# Mutating a minibinder against an Mrr domain protein

The starting design is an 83-residue helical minibinder set against a type IV restriction endonuclease Mrr domain-containing protein from Candidatus Prometheoarchaeum syntrophicum. All structures are computer models, and the effects on binding are predicted from those models rather than measured.

Target sequence: MDVQKKMENELSLTELTKKFFSRKYEYIIPENPIKGRSGQKWKFNAFVMYENQKYGVFIREWNRSIGVNQIRQLEKACRDTKCAGGIIVGDTFSCNAEIFGENLGIQVVERSTLVQKMQNGI

Starting binder: GEDEDEDDFLDALLDRLMGGEFSPGKDEFYRRWQERRQKILEDFKGDFDPDARFRLYREMRPAFRRLLLEYFEEIIEEIESSG

The binder's first helix presents acidic side chains to target R37, R72 and R79. Its second helix meets target I99, E102 and N103. Its third runs from the aromatic patch around target Y25, Y50 and Y55 toward target L104 and G105. Each step is compared with the baseline, the best design up to that point.

## D51->E

Problem: What does D51->E, early in the binder's third helix, do?

Solution: Predicted affinity decreases. Binder D51 forms a salt bridge with target K24, hydrogen-bonds to Y25 and rests against Y50. Glutamate keeps the charge, yet the variant cannot be placed reliably, suggesting that these contacts depend on aspartate's short reach.

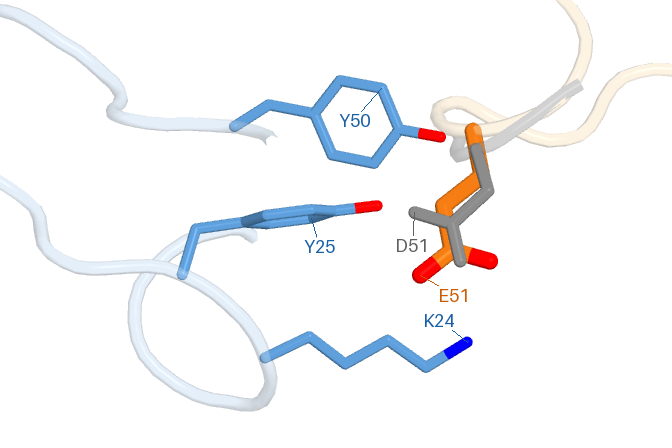
D51->E near target K24, Y25 and Y50, with the old side chain gray, the new one orange and target residues blue. Here and below, any dashes link polar atoms that lie close in one sampled model; only those that persist from model to model count as bonds in the text.

## Y57->F and F64->N

Problem: How does the binder fare with Y57->F and F64->N, both in the third helix?

Solution: It is expected to be a much weaker binder. Binder Y57 lies across target E102, G105, I106 and Q107, while F64 touches target N103. One mutation removes a hydroxyl and the other a whole ring. No dependable pose emerges, and their effects cannot be separated.

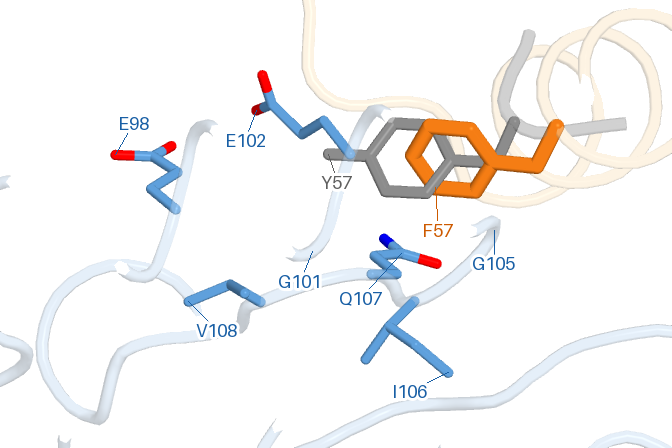
Y57->F beside target E102, G105, I106 and Q107.

## R61->P

Problem: What follows from R61->P, within the third helix?

Solution: The mutation is predicted to be very harmful. Binder R61 pairs with target E75 and contacts L104 and G105, though it also sits near the positive R79. Proline lacks the backbone NH that a helix needs, so distortion may explain why this variant has no convincing placement.

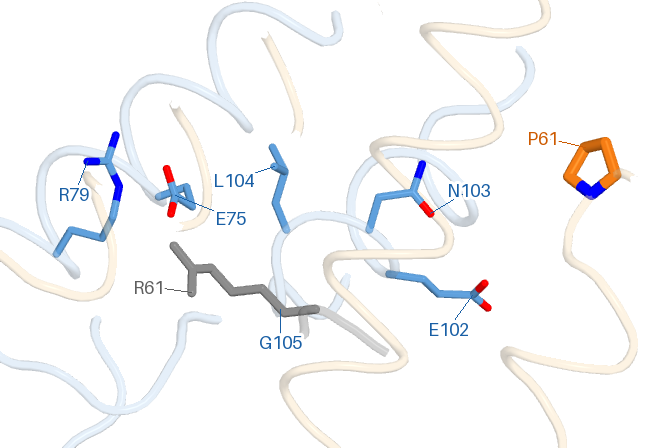
R61->P laid onto the baseline pose, near target E75, R79, L104 and G105.

## D51->W and R55->K

Problem: Do D51->W and R55->K, a helical turn apart, help or hurt?

Solution: They are expected to hurt badly, and the binding mode becomes uncertain. Binder R55 only grazes target Y50, whereas D51 holds target K24 and Y25. Replacing that small acid with a bulky ring is the likelier cause, although this pair cannot prove it.

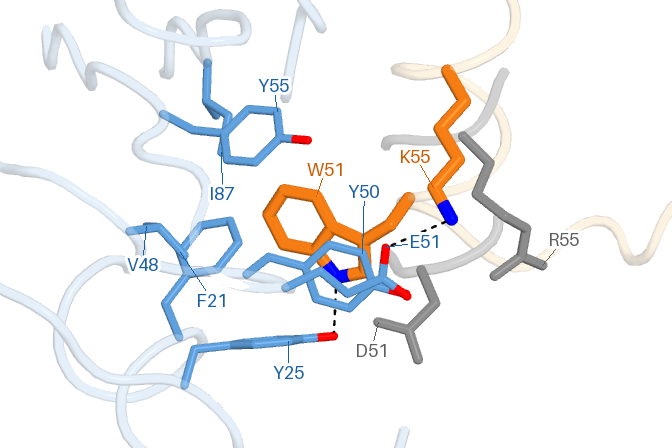
D51->W and R55->K near target Y25, Y50, E51 and Y55.

## R37->K and Y57->N

Problem: What happens with R37->K in the second helix and Y57->N in the third?

Solution: The design is a better predicted binder, and both mutations enter the baseline. Binder K37 keeps the salt bridge to target E102, gives up contact with I99 and adds a hydrogen bond to N103. Binder N57 covers less than tyrosine did, resting on target G105.

The first helix also adjusts. Binder D7 takes over from E4 in pairing with target R37, D8 loses its bridge to target R79, and D11 and M18 gain contacts with target R72. Shorter side chains may let the helices settle differently, but neither mutation can be credited alone.

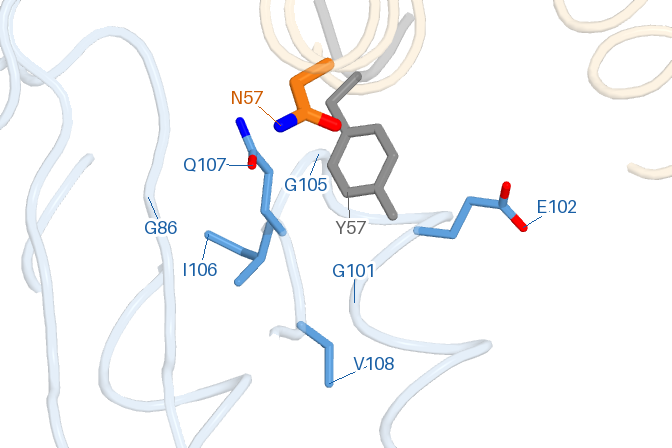
Y57->N beside target E102, G105, I106 and Q107.

## F64->H

Problem: How does F64->H, farther along the third helix, change the prediction?

Solution: Predicted affinity falls. Binder F64 sits against target N103 and L104, but the smaller, more polar histidine only brushes N103. Binder M18 also loses target R72 and F100, and new packing by binder F48 evidently does not compensate. The spot seems to prefer a hydrophobic ring.

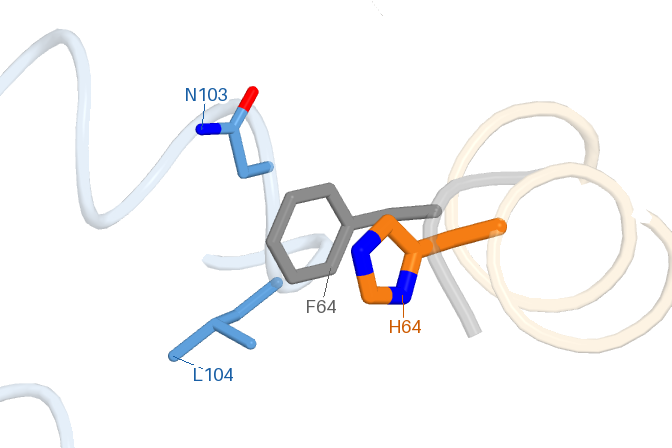
F64->H next to target N103 and L104.

## K37->V and R65->K

Problem: What is the effect of K37->V in the second helix with R65->K in the third?

Solution: The pair is predicted to be strongly harmful, leaving no trustworthy pose. Valine cannot reproduce the bonds from binder K37 to target E102 and N103, while lysine at binder position 65 keeps the positive charge that lay near target R79. The lost bonds are a plausible, unproven cause.

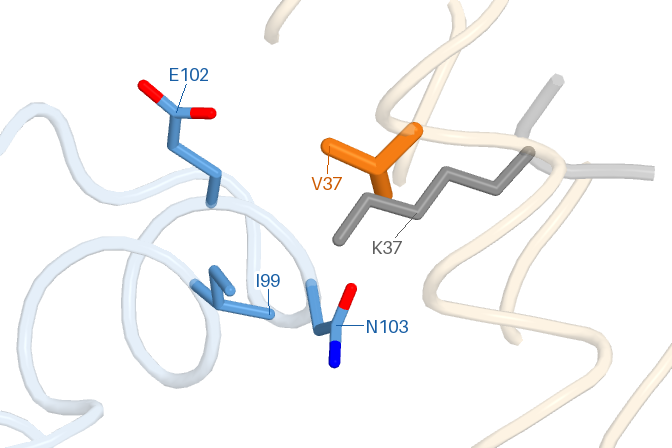
K37->V near target I99, E102 and N103.

## K37->N and R58->I

Problem: How do K37->N in the second helix and R58->I in the third fare?

Solution: The result is a far poorer predicted binder. Binder N37 makes no lasting contact, leaving target E102 without its lysine partner. Binder I58 leans on target Y50 but forfeits arginine's salt bridge to E51 and hydrogen bond to Q53. The binder shifts, and its first helix trades bonds with target R72 for bridges to R37 and R79. Either lost positive charge could contribute.

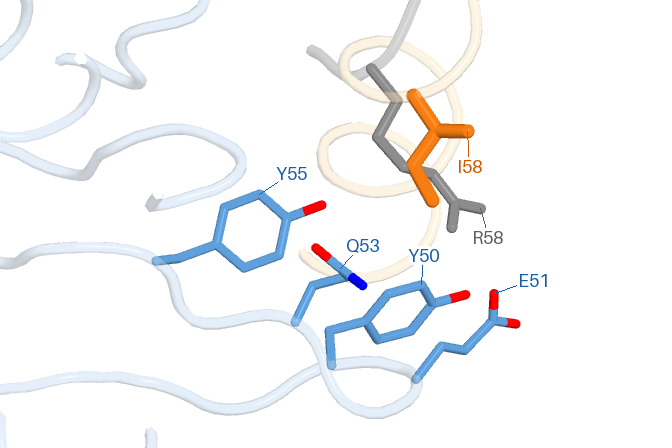
R58->I among target Y50, E51, Q53 and Y55.

## F48->D and F54->W

Problem: What comes of F48->D, in the loop before the third helix, together with F54->W?

Solution: Predicted affinity drops sharply. Binder F48 makes a backbone hydrogen bond with target K117, and F54 nestles among target Y25, V48, Y50, Y55 and I87. The variant finds no clear seat. Tryptophan may overfill that pocket, though the new charge in the loop could also matter.

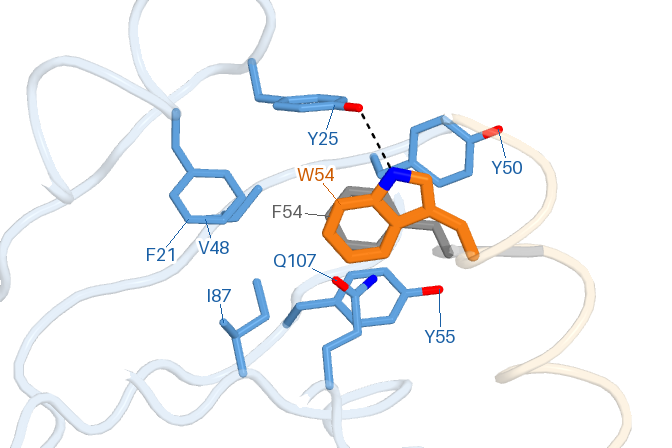
F54->W amid target Y25, V48, Y50, Y55 and I87.

## D51->E and F54->W

Problem: What if D51->E is combined with F54->W?

Solution: A much weaker binder is expected, again with an unresolved pose. Both mutations enlarge binder side chains that contact target Y25 and Y50, so crowding is a reasonable guess. The glutamate was already unfavorable alone, which leaves tryptophan's share unknown.

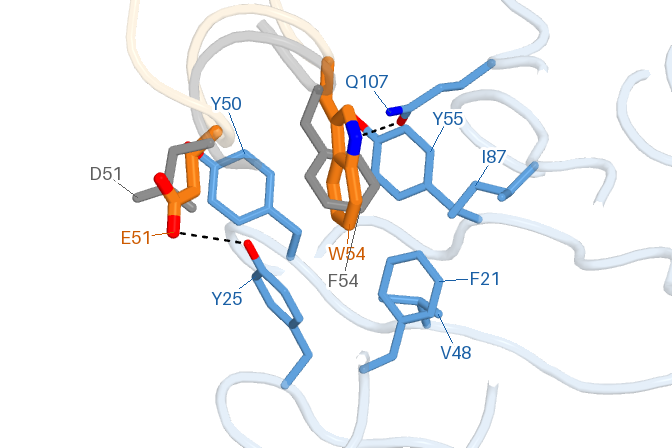
F54->W and D51->E near target Y25, Y50 and Y55.

## D11->R

Problem: How does the design respond to D11->R in the first helix?

Solution: This mutation is expected to hurt greatly. Binder D11 bridges target R72 and R79, hydrogen-bonds to R72 and contacts K76, despite the nearby acid E75. Arginine brings positive charge to a mostly positive patch, and repulsion may be why no reliable complex is modelled.

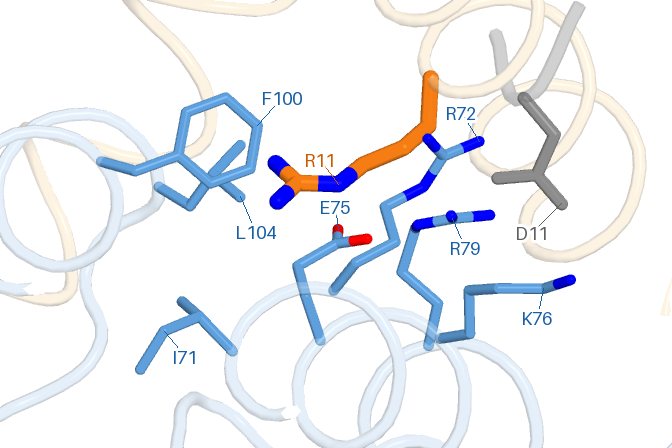
D11->R overlaid on the baseline pose, near target R72, E75, K76 and R79.

## K37->L and F54->H

Problem: What do K37->L in the second helix and F54->H in the third do together?

Solution: They make a much poorer predicted binder, whose position is in doubt. Leucine cannot bond to target E102 and N103 as lysine does, and histidine offers a more polar ring to the hydrophobic pocket around target V48 and I87. Either mismatch could be responsible.

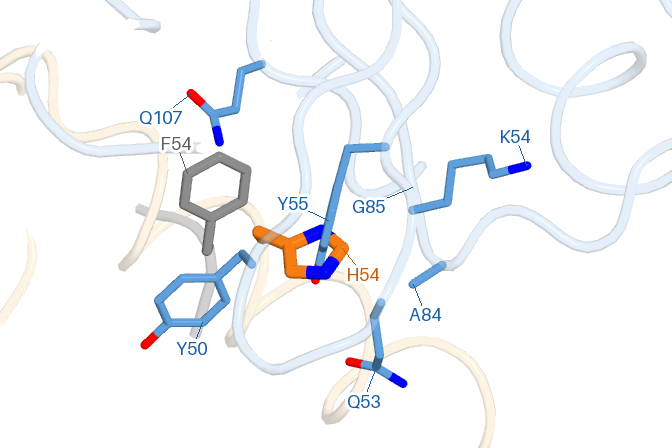
F54->H superimposed on the baseline pose, with target Y50, Y55 and Q107.

## D11->Q

Problem: What does the neutral amide of D11->Q do in the first helix?

Solution: Predicted affinity decreases steeply, and no pose is well supported. Glutamine can hydrogen-bond but cannot replace the salt bridges to target R72 and R79. Merely avoiding positive charge at this position appears insufficient.

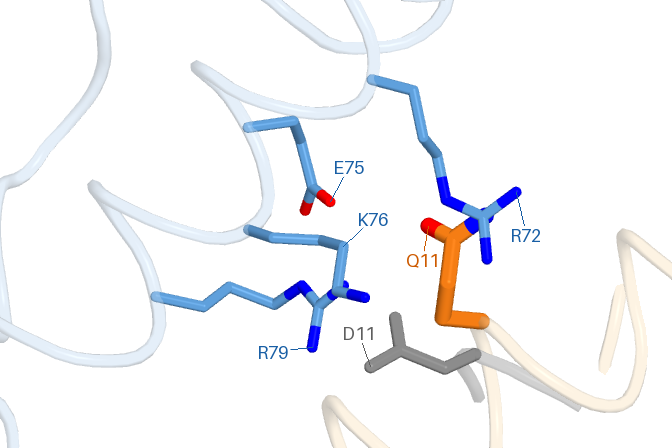
D11->Q placed on the baseline pose, facing target R72, E75, K76 and R79.

## R61->G

Problem: What happens when R61->G removes a side chain from the third helix?

Solution: The design is expected to be a much stronger binder and becomes the baseline. Binder R61 bridged target E75, hydrogen-bonded to the A84 backbone and lay close to the like-charged R79. G61 only skims target N103, L104 and G105.

Its neighbors gain, however. Binder R65 picks up target E75, R58 reaches target A84, and F54 adds a backbone hydrogen bond with target Y55. Removing bulk and repulsion probably lets the helix seat better. Proline also removed the charge, but presumably at the cost of helix shape.

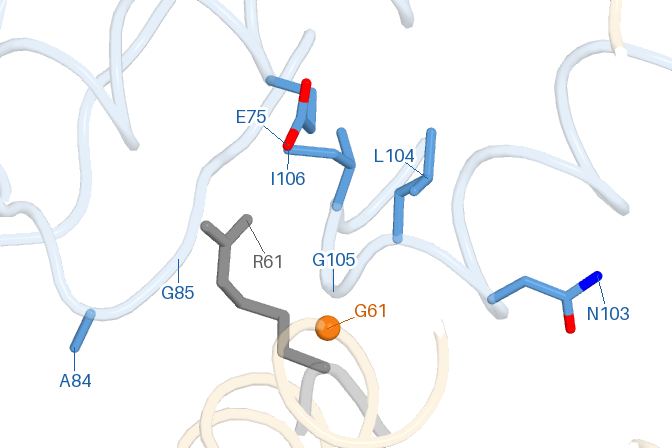
R61->G near target E75, A84, N103, L104 and G105.

## D11->H

Problem: How does D11->H fare in the first helix of this baseline?

Solution: It is predicted to be severely harmful. Histidine is bulkier than aspartate and mostly neutral, so it is a poor substitute in the salt bridges to target R72 and R79. That may explain why the variant cannot be positioned with any certainty.

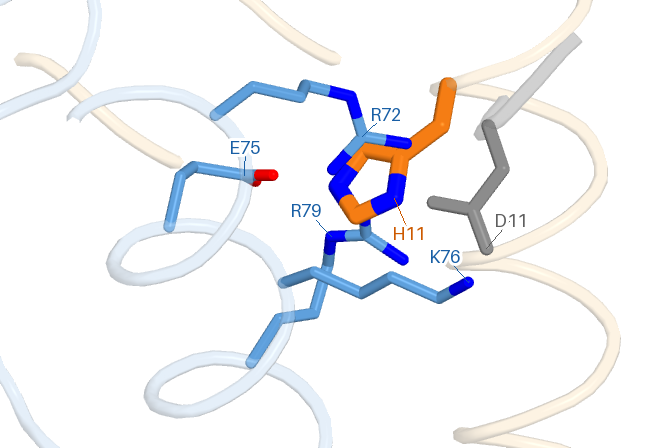
D11->H mapped onto the baseline pose, beside target R72, E75, K76 and R79.

## E4->S and D11->E

Problem: What is the outcome of E4->S and D11->E, both in the first helix?

Solution: Predicted affinity falls a long way. Binder S4 gives up only a faint contact with target S38. Binder E11 stays negative, but pairs with target K76 instead of R72 and R79. Binder L10, L14 and M18 lose packing on target R79, R72 and V68, respectively. Position 11 seems to need aspartate's length as well as its charge, though E4->S may contribute.

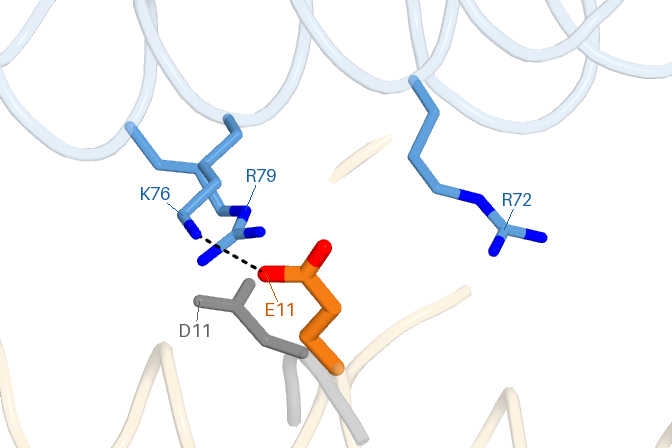
D11->E among target R72, K76 and R79.

## L10->Y and P50->Q

Problem: How do L10->Y in the first helix and P50->Q at the start of the third affect the design?

Solution: They are expected to help, and both join the baseline. Binder Y10 lies against target R79 as leucine did, now with a ring that suits arginine's flat charged group. Binder P50 hardly reached target K24 and I122, whereas Q50 contacts F21 and Y25 and hydrogen-bonds to Q107.

Binder D51 regains a backbone hydrogen bond with target Y25, while the bridges from binder D11 to target R72 and binder R65 to target E75 lapse. Glutamine shows the clearer gain in contacts, but neither mutation is tested alone.

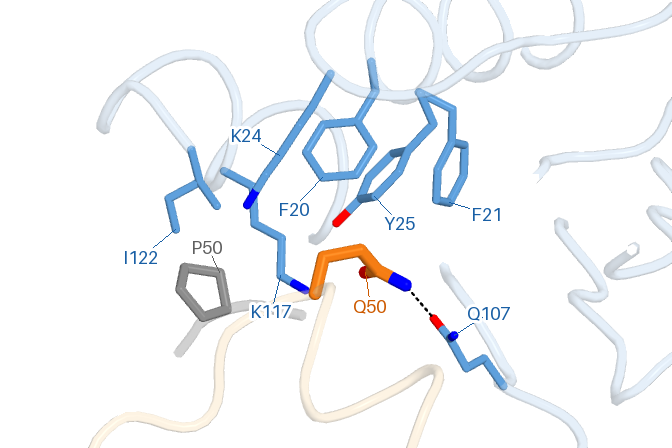
P50->Q near target F21, K24, Y25, Q107 and I122.

## N57->Q

Problem: What does lengthening an amide with N57->Q do in the third helix?

Solution: The mutation is predicted to be harmless but brings no clear gain, so the baseline keeps asparagine. Binder N57 touches target G105 and hydrogen-bonds to Q107. Q57 still touches both, reaches target Y55 and bonds instead to the backbone of G86 and G105. The two arrangements seem about equivalent.

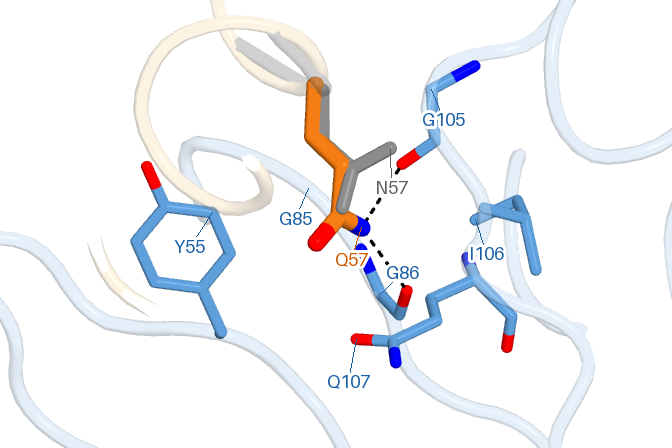
N57->Q beside target Y55, G86, G105 and Q107.

## The resulting design

The best design carries L10->Y, R37->K, P50->Q, Y57->N and R61->G. It is a far better predicted binder than the start, and its interface is modelled with confidence.

Final binder: GEDEDEDDFYDALLDRLMGGEFSPGKDEFYRRWQERKQKILEDFKGDFDQDARFRLNREMGPAFRRLLLEYFEEIIEEIESSG

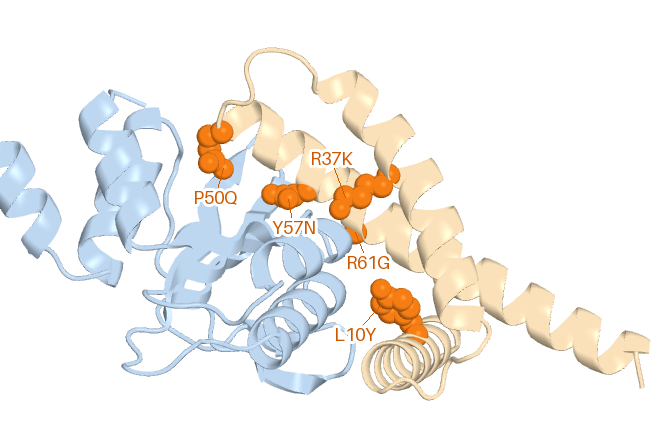
The final complex, with the target pale blue, the binder pale orange and side chains that differ from the start as orange spheres.

## What the target wants

The predictions favor short acids at two binder positions: D11 facing the basic patch of target R72, K76 and R79, and D51 facing target K24 and Y25. Every replacement tried at either site is unfavorable, even glutamate. Binder D7 and D15 supply further salt bridges.

They also favor phenylalanine at binder position 54, in the pocket lined by target Y25, V48, Y50, Y55 and I87, and at position 64, against target N103 and L104. Long, positive side chains appear to suit position 37, opposite target E102, and position 58, opposite target E51. The evidence at positions 37, 54 and 58 comes only from paired mutations.

Near target G105, the models prefer little bulk, with glycine at binder position 61 and either amide at 57. Binder Y10 and Q50 are favored as a pair. The predictions argue against proline at 61, polar replacements for either phenylalanine, and removing the charges that complement the target's.